User: The target is a glycosyltransferase family 2 protein from Bacillaceae: MISVITCTNRPHMMKQIFKNYSSQKLKNKELILILNNDTMDIKKWQKAAKKHPNVSVYQLPERLSVSECKNFAVKQSNYRYIAKFDDDDYYAPPYLTAVWKAFRSQKKADIVGKGSIYVYFEKENCLGLLGSKAENGFTPRVADSTLAFKKDIFPYVRFTNMKVGSDKRFQMDARAKGFAIYSTNRYNHAAIRGANAHTWHIKDDQLMGICTETIYTKDYKAIVTKFNR
The starting binder is a nanobody: DVQLVESGGGSVQAGGSLRLSCAASGRITDFNIMAWFRQAPGKEREFVVAISVERGKTSYADSVKGRFTISVDNAKDTVYLQMNSLKPEDTAVYYCAAFDWDTTVSGLDFYWGLGTQVTVSS
Where does it sit?

Expert: Its CDR3 reaches toward the target's acidic Asp86, Asp88, Asp89 and Asp144, and the hydrophobic Ile117 and Leu130. CDR2 lies along the target's Gly131, Ser132 and Ile210 to Thr212, CDR1 meets Arg141 and Lys168, and the framework covers Trp200 to Ile202. Numbering is sequential along each chain, not an antibody scheme. All structures and binding effects here come from computation rather than measurement.

User: The binder's Ser52, in CDR2, only grazes the target's Gly131 and Ile210. Could S52Y give a tighter hold?

Expert: No, a looser hold is predicted. Tyr52 meets the target's Leu130 to Ser132 and Thr212 and hydrogen-bonds to the Ile210 backbone, but the binder shifts, and its framework loses contacts with the target's His201 and Ile202. The ring may be too bulky here.

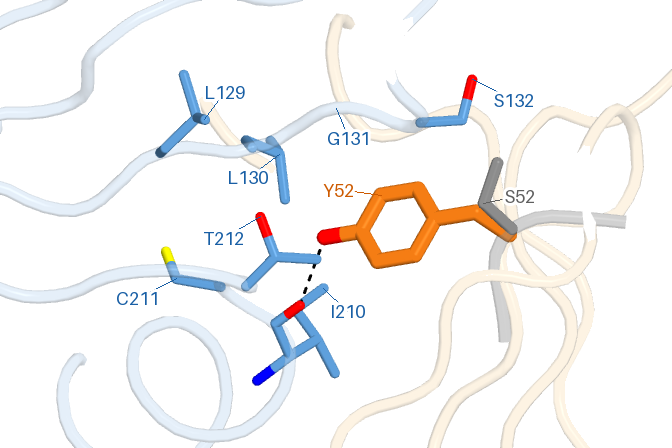
S52Y near the target's Leu130, Gly131 and Ile210, with the old binder laid onto the new pose, the old side chain gray, the new one orange and target residues blue. Only one of the repeated predictions is pictured each time, with dashes for its possible hydrogen bonds; only those that persist from model to model count as bonds in the text.

User: At that same lightly touching serine, is the S52L mutant a worse binder than the parent, our best design so far?

Expert: No, it is predicted to bind about the same. Leu52 just brushes the target's Gly131, Ile210 and Thr212, so it seems to fit without adding much. The starting design remains the parent.

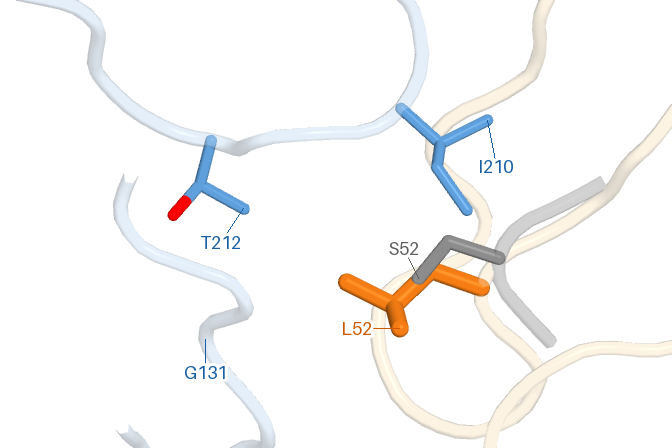
S52L with the target's Gly131, Ile210 and Thr212.

User: Ser106 in CDR3 has no lasting contact with the target. Would S106K make the binder better?

Expert: Probably, yes, by the prediction. Lys106 forms salt bridges with the target's Asp88 and Asp89. Its long, positive side chain likely reaches an acidic patch that serine leaves unused. This mutant becomes the parent.

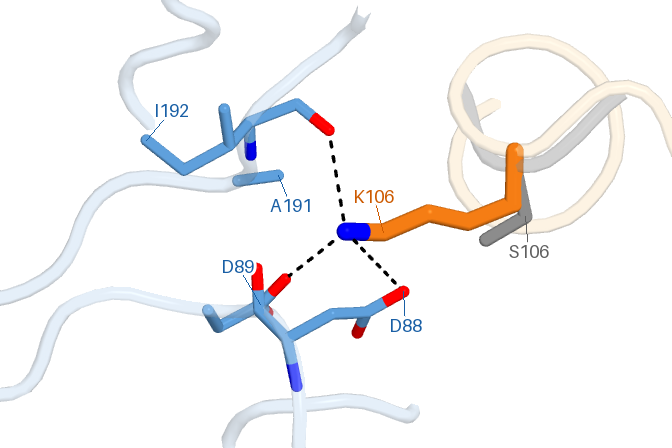
S106K with the target's Asp88 and Asp89.

User: Phe110 in CDR3 rests against the target's His201 and Ile202. Is F110L expected to increase affinity?

Expert: No; no change is expected. Leu110 keeps only a faint touch on the target's His201, which suggests the ring's packing contributes little. The parent stays.

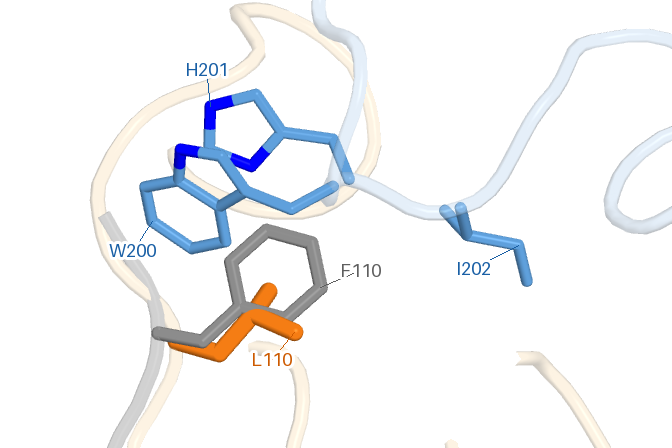
F110L with the target's His201 and Ile202.

User: In CDR1, Asp30 touches the target's Arg141 and Met172 and pairs with Arg175. Glu54 in CDR2 leans on the target's Ser132, and Lys106 and Phe110 sit as described. What verdict would you give D30V, E54D, K106I and F110T together?

Expert: Neutral; predicted binding is flat, so none is kept. Val30 retains the backbone bond to the target's Arg141 and meets Lys168, Asp54 still touches Ser132, Ile106 lies against Trp200, and Thr110 skims His201. The salt bridges at binder positions 30 and 106 vanish. New nonpolar contacts may compensate, but the effects can't be separated.

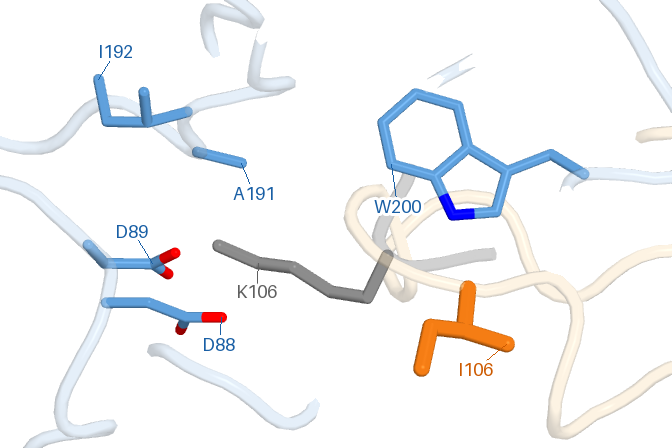
K106I with the target's Asp88, Asp89 and Trp200.

User: Asn32 in CDR1 hardly reaches the target's Arg141. Is binding gained or reduced with N32L?

Expert: Neither; the prediction is unchanged, and the parent stays. Leu32 settles against the target's Leu130 and Gly131, but CDR3 loses some packing, perhaps cancelling the benefit.

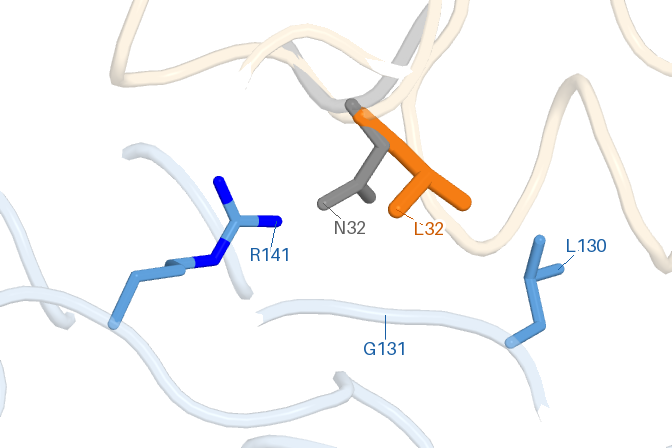
N32L with the target's Leu130, Gly131 and Arg141.

User: Thr104 in CDR3 touches the target's Leu207, and its backbone bonds to Arg193. Could T104V tighten the hold?

Expert: No, the modelled hold stays similar, and the edit isn't kept. Valine swaps a hydroxyl for a methyl and still touches the target's Leu207, but the Arg193 bond drops out, possibly offsetting a better hydrophobic match.

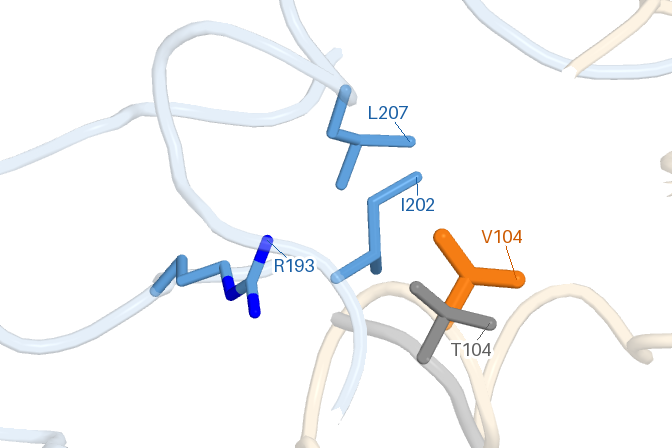
T104V with the target's Arg193, Ile202 and Leu207.

User: The binder's Ile33 touches the target's Ile210, and Glu54 touches Ser132. Its Ser59 bonds to the target's Gln206 backbone beside Gly209, and its Asp100 pairs with Arg141 and Lys168. Is the binder worse than the parent after I33T, E54K, S59Q and D100R?

Expert: Yes, it is predicted to bind far worse, and all are dropped. No reliable placement emerges, so there are no new contacts to read. Arg100 could be repelled by the target's Arg141 and Lys168, but any of these edits may contribute.

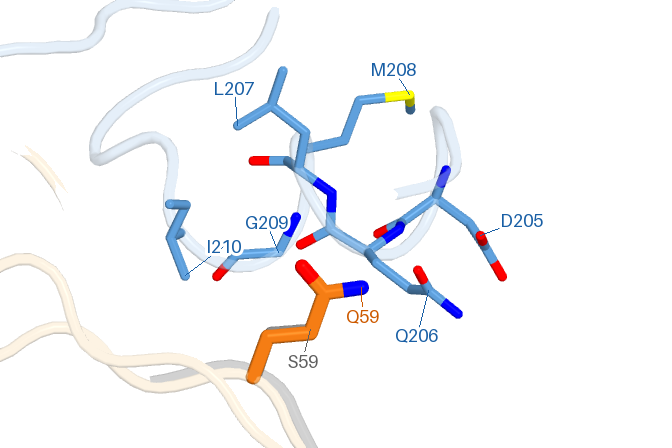
S59Q, laid onto the parent's pose, with the target's Gln206 and Gly209.

User: Arg55 in CDR2 hydrogen-bonds to the target's Ser116 and the Gly131 and Ser132 backbone, and lies along Lys133 and Thr212. Would R55Y improve the binder?

Expert: Probably not; it looks unchanged in the model. Tyr55 keeps the packing and the bond to the target's Ser132 backbone while losing the other bonds, so the positive charge seems dispensable. The parent stays.

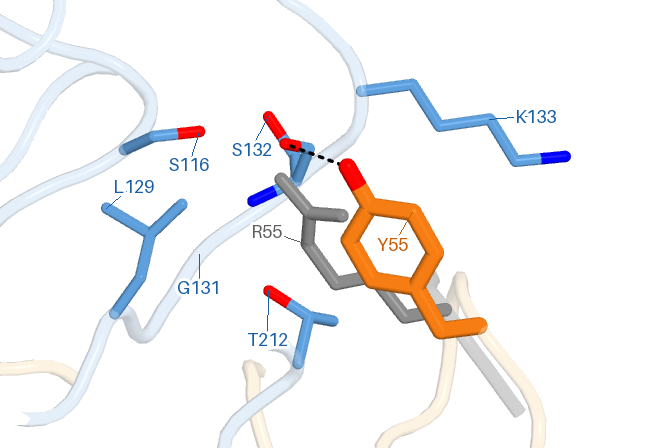
R55Y with the target's Ser116, Ser132, Lys133 and Thr212.

User: Asp102 in CDR3 touches the target's Ala143 and bonds to the backbone of Asp144, despite their like charges. Is D102E expected to raise affinity?

Expert: No; no change is expected, and Asp102 stays. Glu102 hydrogen-bonds to the target's Ser145 but sits near both Asp86 and Asp144, so repulsion probably persists.

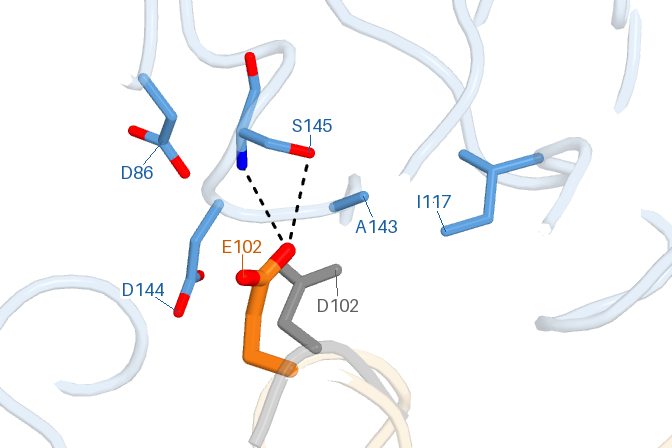
D102E with the target's Asp86, Asp144 and Ser145.

User: Trp101 in CDR3 contacts the target's Ile117, Leu130, Gly131 and Ala143, while the binder's Ile33, Ser52 and Arg55 sit as before. What is your verdict on I33V, S52L, R55Y and W101F together?

Expert: Favourable; predicted binding goes up, making this the parent. Val33 holds the target's Ile210, Leu52 stays in light contact, Tyr55 spreads over Gly131 to Lys133 and Thr212, and Phe101 keeps Ile117 and Leu130. The binder also gains hydrogen bonds to the target's Arg141 and Ser132. S52L and R55Y are each neutral alone, so the gain may come from the smaller side chains at 33 and 101, or from the combination.

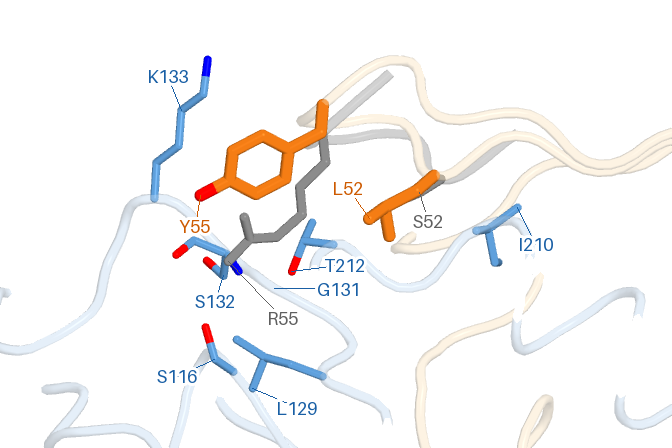
R55Y and S52L with the target's Gly131, Ser132, Lys133, Ile210 and Thr212.

User: Now the binder's Leu52 brushes the target's Gly131, Ile210 and Thr212, and Ser59 bonds to the Gln206 backbone. Its Asp100 is near the target's Asp144, and Lys106 pairs with Asp86, Asp88 and Asp89. Is binding gained or reduced with L52P, S59Y, D100Y and K106T?

Expert: Greatly reduced, in the prediction, so the parent stays. The binder shifts, with Pro52 on the target's Ile210, Tyr59 on Gln206 and Gly209, Tyr100 on Arg141 and Lys168, and Thr106 scarcely reaching Trp200. Losing the lysine's salt bridges and the serine's hydrogen bond may hurt, and proline may strain CDR2. Yet the mutant containing K106I loses its bridges without a net cost, so no single cause stands out.

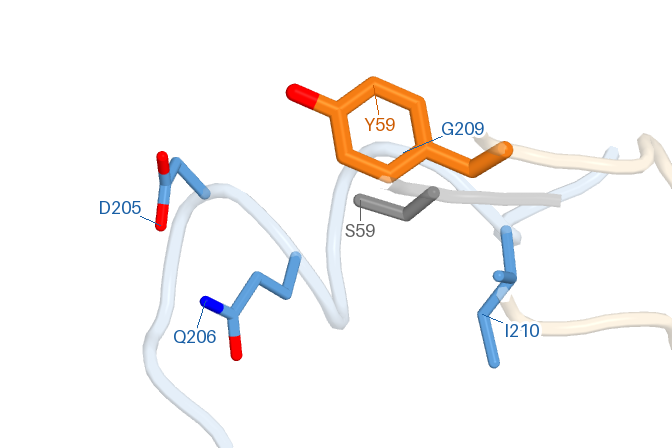
S59Y with the target's Gln206 and Gly209.

User: In this parent, Thr104 still touches the target's Leu207 and bonds to Arg193. Could T104V give a tighter hold here?

Expert: Yes, a tighter hold is predicted, and this becomes the parent. Val104 now keeps the backbone bond to the target's Arg193 and contacts Ile202 as well as Leu207, while the binder's Asp100 pairs with the target's Lys168. The intervening edits may seat CDR3 so that valine's extra hydrophobic surface counts.

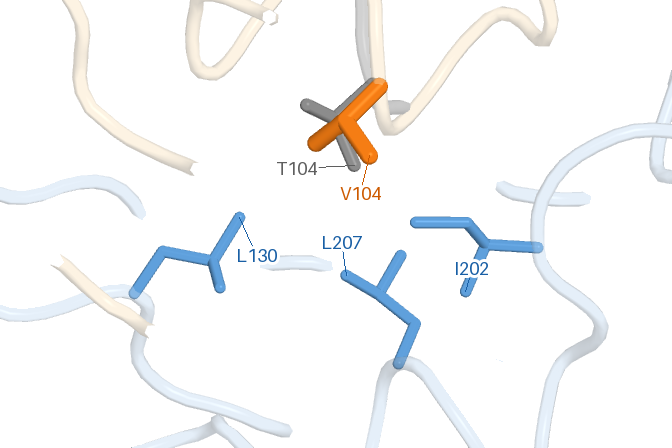
T104V with the target's Leu130, Ile202 and Leu207.

User: The backbone of the binder's Asp30 bonds to the target's Arg141 and Lys168, Asn32 grazes Arg141, and Leu52 and Ser59 sit as before. Is the binder worse than the parent after D30E, N32H, L52F and S59Y?

Expert: Yes, it is predicted to bind worse, so none carries forward. Glu30 pairs with the target's Arg175 but loses the Arg141 bond, and Tyr59 lacks serine's bond to Gln206. His32 and Phe52 both press against the target's Leu130, while the binder's Phe101 leaves the target's Ile117. Crowding would echo S52Y, though no edit is isolated here.

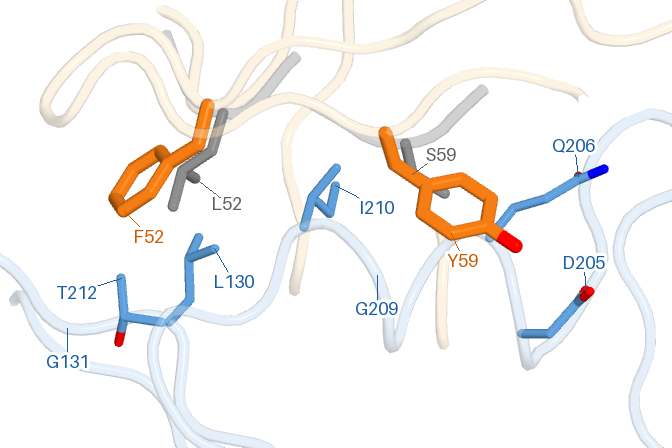
S59Y and L52F with the target's Leu130, Gly131, Gln206, Gly209 and Thr212.

User: The binder's Glu54 touches and hydrogen-bonds to the target's Ser132 and Lys133. Would E54A make the binder better?

Expert: Probably not; predicted binding looks unchanged, and Glu54 stays. Ala54 keeps just a backbone bond to the target's Lys133, suggesting that the glutamate side chain adds little.

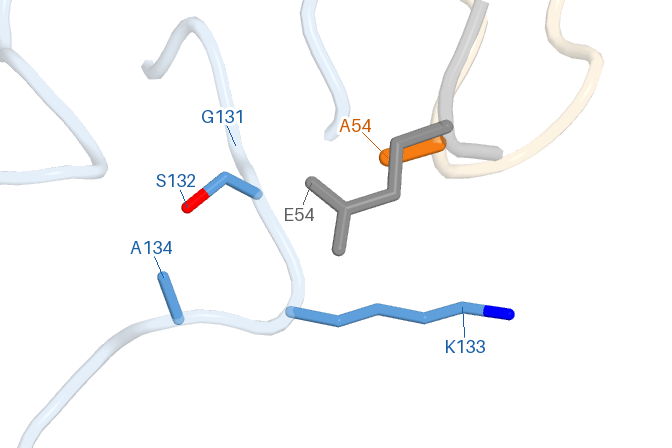
E54A with the target's Ser132 and Lys133.

User: Which design is best overall, and what does this target want?

Expert: The best carries I33V, S52L, R55Y, W101F, T104V and S106K, and is predicted to bind far better than the start, with a confidently modelled interface: DVQLVESGGGSVQAGGSLRLSCAASGRITDFNVMAWFRQAPGKEREFVVAILVEYGKTSYADSVKGRFTISVDNAKDTVYLQMNSLKPEDTAVYYCAAFDFDTVVKGLDFYWGLGTQVTVSS

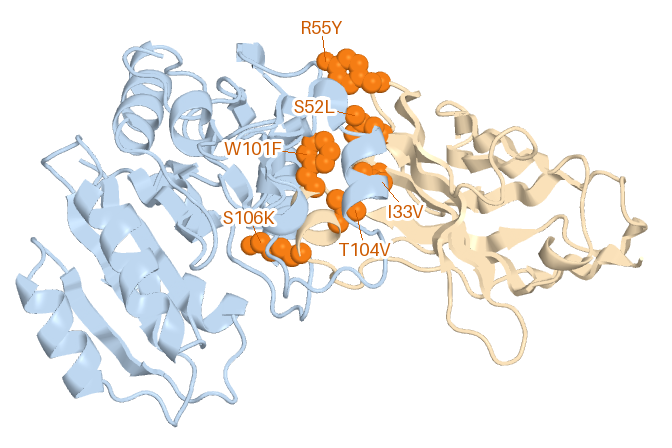
The whole final complex, with the target pale blue, the binder pale orange and side chains that differ from the start as orange spheres.

The predictions favor lysine at binder position 106, facing the target's Asp86, Asp88 and Asp89. They favor valine at 104 against the target's Ile202 and Leu207, though only alongside the other edits. As a set, they favor Val33 on the target's Ile210, Phe101 on Ile117 and Leu130, Tyr55 along Gly131 to Lys133, and leucine at 52.

Binder positions 54 and 110 look tolerant, and lengthening the acid at 102 brings nothing. The predictions disfavor tyrosine at 52, and possibly other rings there. Small, hydrogen-bonding Ser59 by the target's Gln206 and acidic Asp100 by its Arg141 and Lys168 seem worth keeping: every mutant replacing either is predicted to bind worse, although always with other edits present.